# Side-chain replacements in a minibinder against ApaG

The binder covered a surface of bacterial ApaG made of strands and neighbouring loops, where aromatic and aliphatic side chains lay among charged and polar ones. The 69-residue minibinder met this surface with a helix, two strands and the loop between them.

Target sequence: MPSSRAVTRGVVVEVESAFSEAHSEPAQGNWFFLYTIRITNEGDEPVQLISRHWIITDGSGGEEEVRGPGVVGKQPVLSPGESFEYTSGCPLTTTVGSMRGTYQMITSEGESFEAQVAPFTLSLPYALN

Starting binder sequence: RRLTRAERRRHRAATERAMRRLYRDLLAAGFEVLHMTVEPAEGPRDPDDPDDDGTYGDAYLVEIWLRRR

Folding the sequences together gives this model.
């Protein structure tokens, strides 16, 4: 499974992605990918996720962005040691692409920083080669 | 390359069908779907619309928050 991991000031962002054949329509040019993100605060102070910024690249090199407050309708506060996990889908019009991005985090003292989401691949599995 | 208007419509329709199927499949698998939304991406502007600021790009994200029942 494609995956990525990055650490920014103690905030660990881990992603696993998978192709979803059951939710794809290749005859219509729609390849549906799921990805699950786990965000863990391994730092010493509480942080709050404020917003997200995604960069989506398809197999033709086209690049598009998503920006918005929170994730899944929430702006979770992560105490030291806490994790938050959610799943998202990214339909592409190509059989391969990638995503990368950031989460805007804020500390209890009001300092803002961007936790990195390392690039991860959206692709068909080897079994389909 | 840029999607044509027809290709964008097919892509959106297929995405909506995928979401409906995914919702049903998650419920059948024993999950509670706490949140499910579609977020359109911003991307290259439609060259035929000078007021387009890129909010009508060719991609979407589907955000899902789950709890096993």
């Amino acid at each position: 499974m494609p995956s990525s991991r990055a650490v920014t000031r103690g905030v660990v962002v881990e992603v696993e992605s998978a192709f979803s054949e059951a939710h794809s329509e290749p005859a219509q040019g729609n390849w549906f990918f799921l990805y699950t993100i786990r965000i863990t605060n391994e730092g010493d102070e509480p942080v709050q996720l404020i917003s997200r910024h995604w960069i989506i690249t398809d197999g033709s090199g086209g690049e598009e962005e998503v920006r918005g407050p929170g994730v899944v309708g929430k702006q979770p506060v992560l105490s030291p040691g806490e994790s938050f996990e959610y799943t998202s889908g990214c339909p592409l019009t190509t059989t391969v692409g990638s995503m990368r991005g950031t989460y805007q985090m804020i500390t209890s003292e009001g300092e803002s920083f961007e936790a990195q989401v390392a690039p991860f691949t959206l692709s068909l599995p080897y079994a389909l080669n | 390359r840029r999607l044509t208007r027809a290709e964008r419509r097919r892509h959106r329709a297929a995405t909506e069908r995928a979401m409906r199927r995914l919702y049903r499949d998650l419920l059948a698998a024993g999950f509670e779907v706490l949140h499910m939304t579609v977020e359109p991406a911003e991307g290259p502007r439609d060259p035929d619309d000078p007021d387009d600021d890129g909010t009508y790009g060719d991609a979407y994200l589907v955000e899902i928050w789950l709890r096993r029942r």

All structures and binding outcomes here were computed, with none measured in an experiment. Each variant carried replacements in the binder and was compared with the baseline, the best design up to that point.

1. Leu22 to Thr and Gly57 to His changed a helix residue lying against target His23 and Phe32 and a loop residue grazing target Glu64. The variant was predicted to bind far worse. It could not be placed reliably, perhaps because the small, polar threonine covered those two rings poorly.

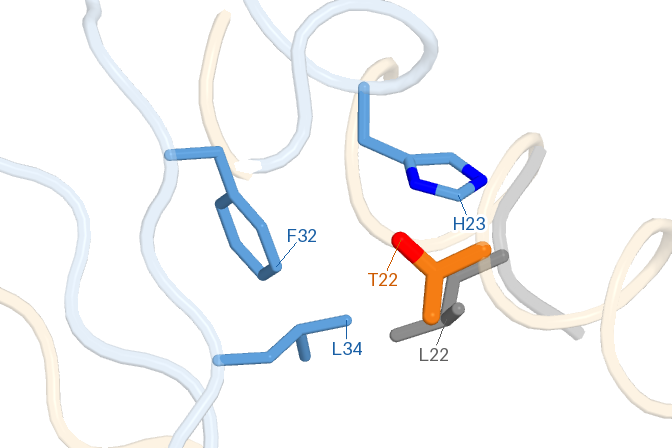
Leu22 to Thr, overlaid on the earlier pose, with the old side chain gray, the new one orange, and target His23, Phe32 and Leu34 blue. Each close-up shows one of several predicted models, with close polar atoms joined by dashes; the text counts only contacts that most of the models share.

2. Asp25 to Glu lengthened a helix side chain hydrogen-bonded to target His23, and came with Gly57 to Asn. The pair was predicted to underperform the baseline by a wide margin. No dependable pose emerged; either the longer acid or the loss of glycine's flexibility may have mattered.

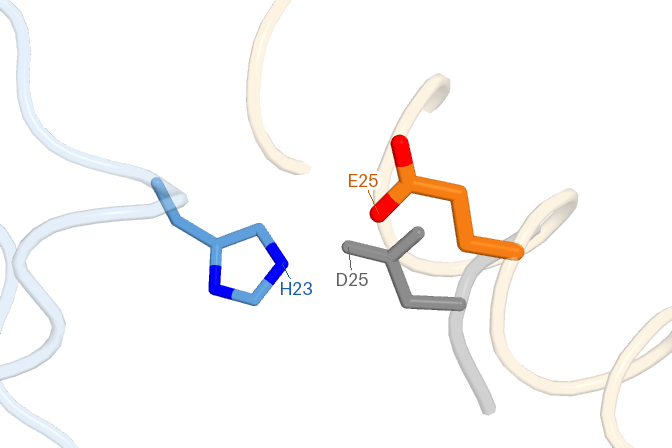
Asp25 to Glu, overlaid on the earlier pose, beside target His23.

3. His11 to Trp was combined with Gly57 to Asn. In the helix, His11 had hydrogen-bonded to target Asn30 and rested against Pro91, Leu92 and Thr93. With these replacements, predicted affinity fell sharply. Placement was uncertain, and although tryptophan may have been too bulky, Asn57 was also a suspect.

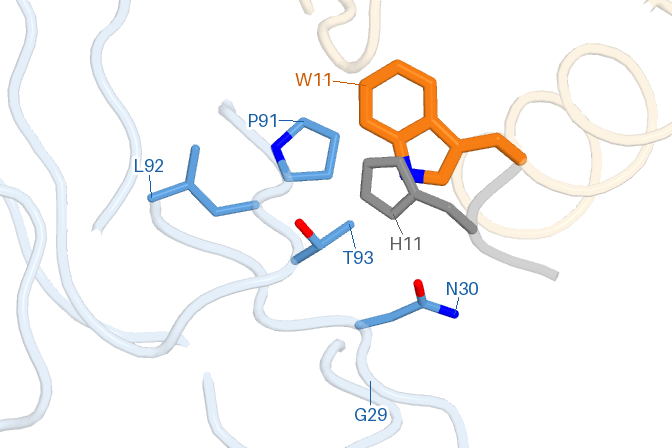
His11 to Trp near target Asn30, Pro91, Leu92 and Thr93.

4. Arg21 to Thr and Glu39 to Tyr replaced the salt-bridge partners of target Glu25 and Arg52, respectively. From the helix, Arg21 had also hydrogen-bonded to the backbone of target Ala22 and His23. The variant was predicted to bind worse. Its pose was unresolved, but threonine plausibly lacked the reach and charge to stand in for arginine.

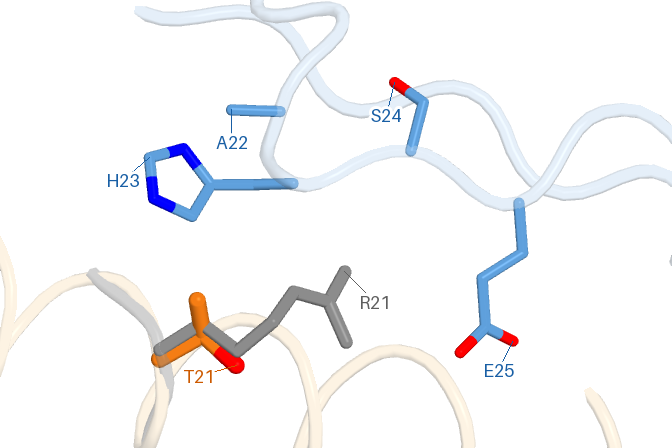
Arg21 to Thr beside target Ala22, His23, Ser24 and Glu25.

5. Glu39 to Ile and Glu42 to Lys replaced the first-strand acid paired with target Arg52 and a loop acid whose backbone bonded to that of target Glu65. The pair was predicted to outperform the baseline and was carried forward. Ile39 only brushed target Arg52 and Val66, while Lys42 kept the backbone bond. Less negative charge near the target's acidic Glu63 to Glu65 stretch may have outweighed the lost salt bridge.

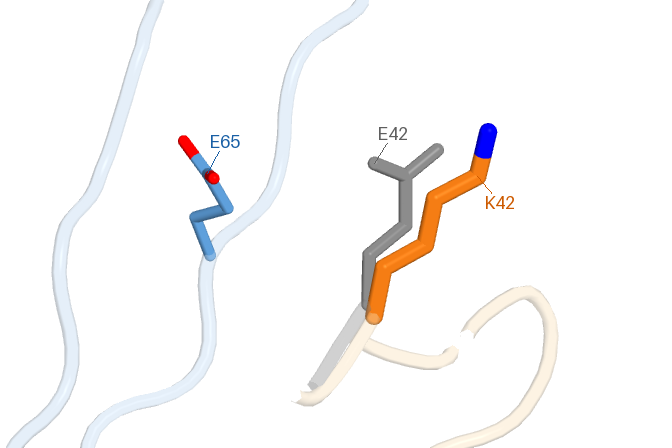
Glu42 to Lys beside target Glu65.

6. Leu22 to Ala trimmed the side chain against target His23 and Phe32, while Pro44 to Asn changed a loop residue skimming target Glu63. Computed affinity dropped steeply. No trustworthy arrangement was found, possibly because alanine offered the rings too little nonpolar surface.

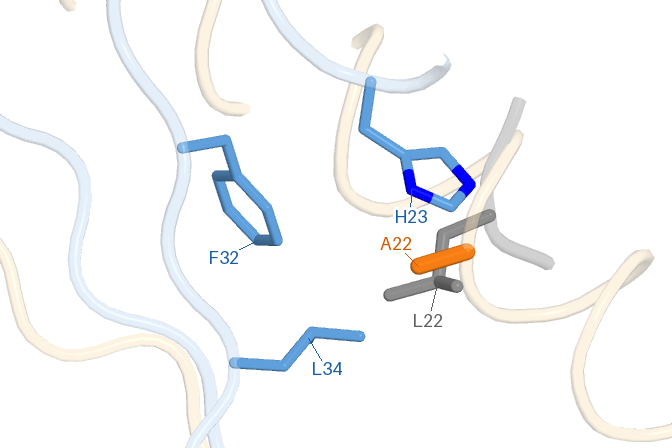
Leu22 to Ala near target His23, Phe32 and Leu34.

7. Arg1 to Lys and Leu22 to Gln altered a faint contact with target Ser60 and the packing against target His23 and Phe32. The variant was predicted to bind much worse. It had no reliable pose, and placing a polar amide against the rings seemed a likelier cause than the conservative terminal change.

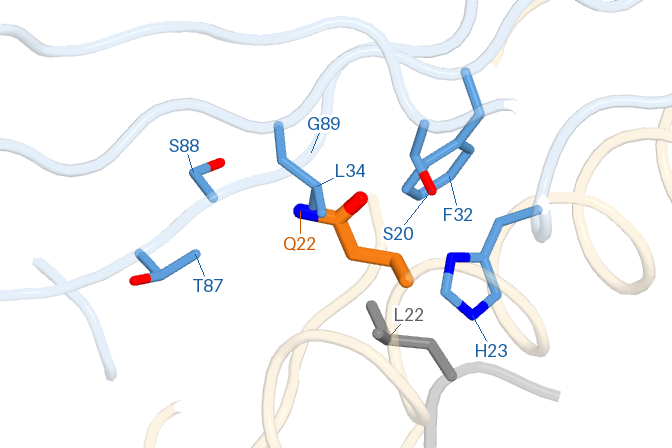
Leu22 to Gln, overlaid on the earlier pose, near target His23, Phe32 and Leu34.

8. Arg21 to Tyr and Lys42 to His changed the partners of target Glu25 and the target Glu65 backbone. In the prediction, this pair trailed the baseline by far. His42 kept its backbone bond, but Tyr21 scarcely reached target His23, and hydrogen bonds to target Asn30 and Glu64 were lost elsewhere. Losing arginine's salt bridge and hydrogen bonds probably loosened the helix.

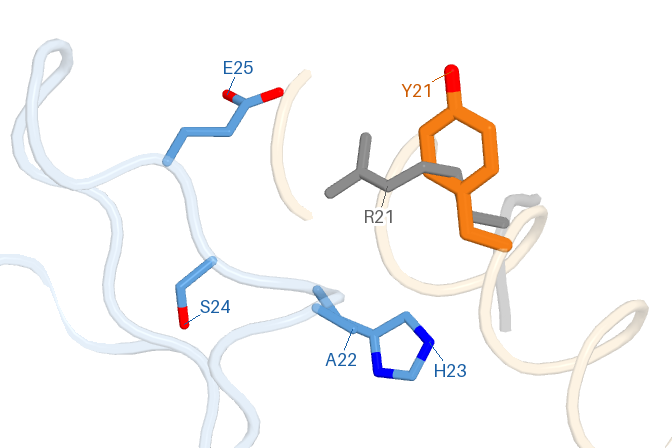
Arg21 to Tyr beside target Ala22, His23, Ser24 and Glu25.

9. Lys42 to Glu restored the original residue opposite target Glu65, and Leu61 to Lys changed a second-strand residue nestled among target Tyr35, Trp54, Ile56, Val66, Cys90 and Met99. Modelled affinity fell greatly. The binder adopted a different pose, with Lys61 against target Val72 and bonded to its backbone, and Glu42 grazing target Lys74. The hydrophobic pocket probably could not accommodate a charge.

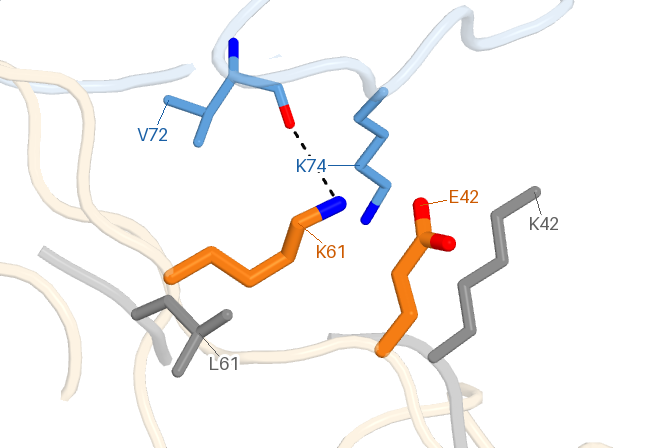
Leu61 to Lys and Lys42 to Glu near target Val72 and Lys74, with the old binder overlaid on the new pose.

10. Leu22 to Ser changed the contact with target His23 and Phe32, and Gly43 to Asn changed a loop residue brushing target Glu63 and Glu64. The variant was predicted to bind far worse. Its placement was unclear, though lost leucine packing would fit all the results at position 22.

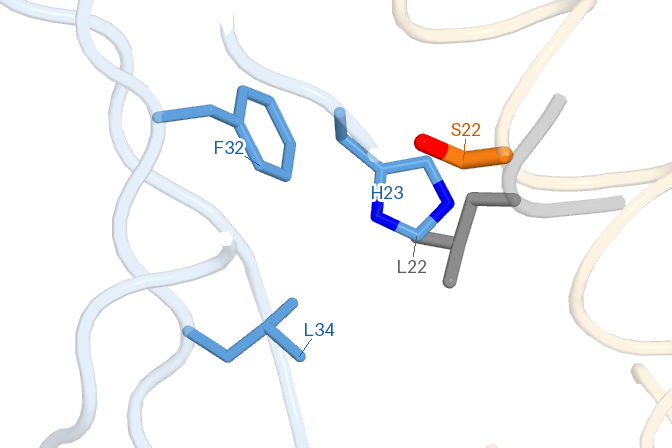
Leu22 to Ser near target His23, Phe32 and Leu34.

11. His35 to Phe replaced a strand residue hydrogen-bonded to the target Val72 backbone, and Ala41 to Tyr enlarged a loop residue lightly touching target Ile56 and Glu64 through Val66. The pair was predicted to underperform the baseline. Phe35 lay against target Val72 and Gly73, and Tyr41 against target Ile56, Glu64 and Val66. However, the binder loop lost its backbone bonds to target Glu64 and Glu65, suggesting that added bulk displaced it.

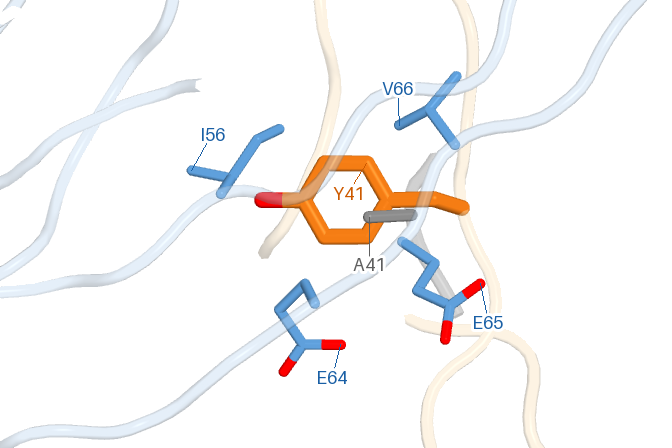
Ala41 to Tyr near target Ile56, Glu64, Glu65 and Val66.

12. Ala14 to Asn and Ala59 to Tyr enlarged a helix residue against target Asn30 and a loop residue against target Glu64. Predicted affinity fell. Asn14 kept its contact, and Tyr59 added hydrogen bonds to target Asp58 and Thr93. The helix gained a bond to target Pro91 but lost others to Asn30 and Ala22, so fitting the larger residues may have shifted it.

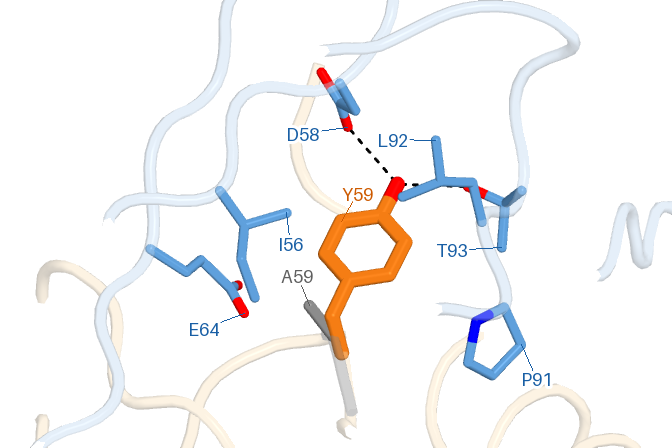
Ala59 to Tyr near target Asp58, Glu64, Leu92 and Thr93.

13. Trp65 to Ala and Arg68 to Pro both fell in the second strand. Trp65 had contacted target Val72, Lys74, Phe84 and Tyr86, whereas Arg68 had no consistent partner. The variant was predicted to bind better and became the baseline. Ala65 just reached target Val72, Pro68 found no lasting contact, and binder Val62 lost a hydrogen bond to target Ser88. The contacts did not explain the gain.

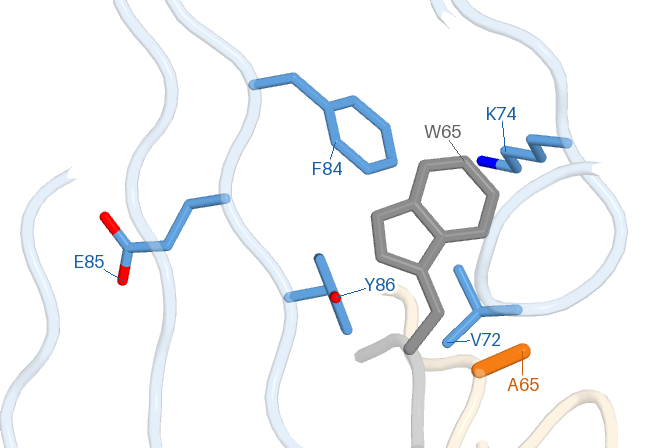
Trp65 to Ala near target Val72, Lys74, Phe84 and Tyr86.

14. Lys42 to Met and Ala59 to Leu changed loop residues whose backbones bonded to target Glu65 and Glu64, respectively. The pair was predicted to outperform the baseline and was kept. Both bonds survived, and binder His11 gained one to the target Pro91 backbone. Leu59 met target Ile56 and Glu64 as alanine had, perhaps more fully, although neither replacement was tested alone.

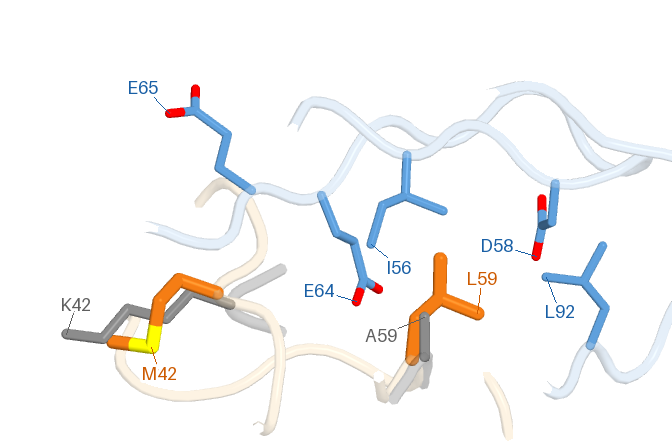
Ala59 to Leu and Lys42 to Met near target Ile56, Glu64 and Glu65.

15. Asp25 to Thr and Ala41 to His replaced the hydrogen-bond partner of target His23 and a small residue against target Glu64. Expected affinity dropped sharply. With no credible pose, a lost hydrogen bond and a crowded loop both remained possible causes.

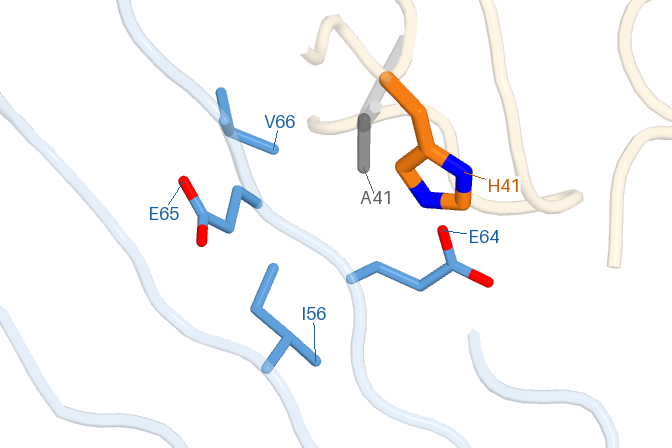
Ala41 to His near target Ile56, Glu64, Glu65 and Val66.

16. Arg1 to Ala and Ile39 to Val shortened a residue grazing target Ser60 and one resting on target Val66. The variant was predicted to bind about as well, and the baseline stayed. Ala1 skimmed target Ser60 and Gly62, and Val39 skimmed target Arg52 and Val66. A hydrogen bond gained to target Asn30 may have offset one lost to target Val72.

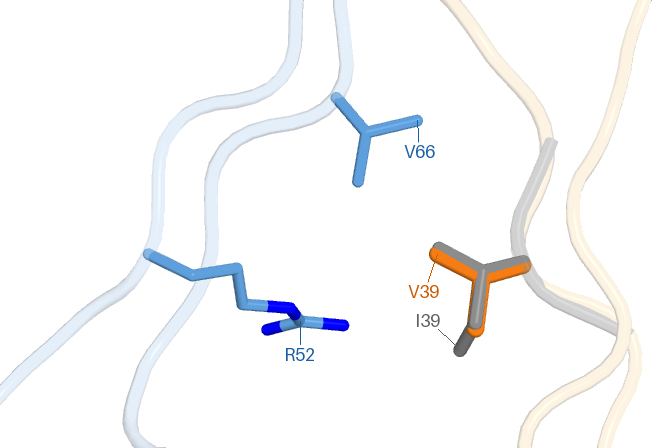
Ile39 to Val near target Arg52 and Val66.

17. Thr15 to Phe and Asp25 to Thr changed helix residues contacting target Pro91 and His23, respectively. The pair was predicted to fall far short of the baseline. The binder could not be positioned with confidence; crowding by phenylalanine or loss of the aspartate's bond may have been responsible.

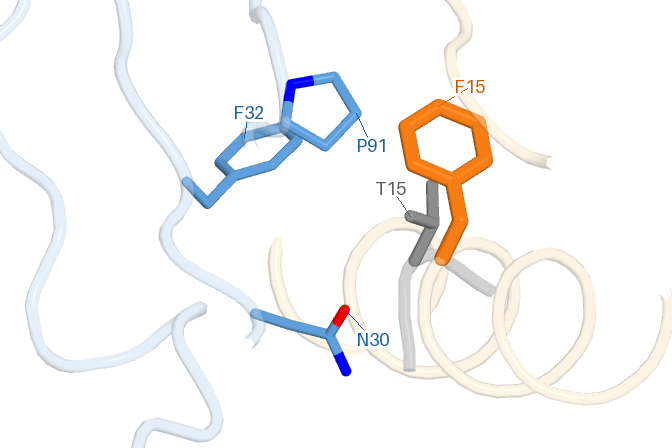
Thr15 to Phe near target Asn30, Phe32 and Pro91.

The best design was variant 14, which had a confidently modelled interface and was predicted to bind far better than the start. It carried Glu39 to Ile, Glu42 to Met (by way of Lys), Ala59 to Leu, Trp65 to Ala and Arg68 to Pro.

Final binder sequence: RRLTRAERRRHRAATERAMRRLYRDLLAAGFEVLHMTVIPAMGPRDPDDPDDDGTYGDLYLVEIALRPR

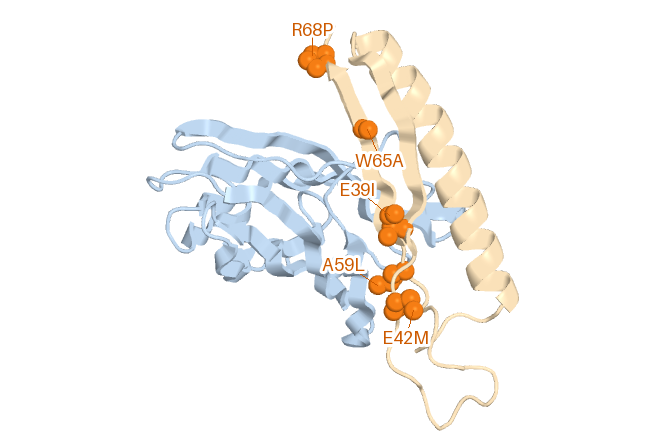
The final complex, with the target pale blue, the binder pale orange, and side chains differing from the start as orange spheres.

Because replacements came in pairs, the preferences of single positions remained inferences. On the binder helix, the predictions favored Leu22 against target His23 and Phe32, the long, positive Arg21 for target Glu25, and hydrogen bonding by His11 and Asp25 to target Asn30 and His23. They also favored nonpolar Leu61 in the pocket around target Trp54, and a binder loop whose backbone stayed bonded to target Glu64 and Glu65. That loop fared best with small Ala41, uncharged Met42 and aliphatic Leu59, while nearby position 39 accepted Ile or Val and position 65 needed no large ring. The predictions argued against small or polar residues at binder position 22, a buried charge at 61, and aromatic bulk at 41 or 59, where extra contacts did not ensure better modelled binding.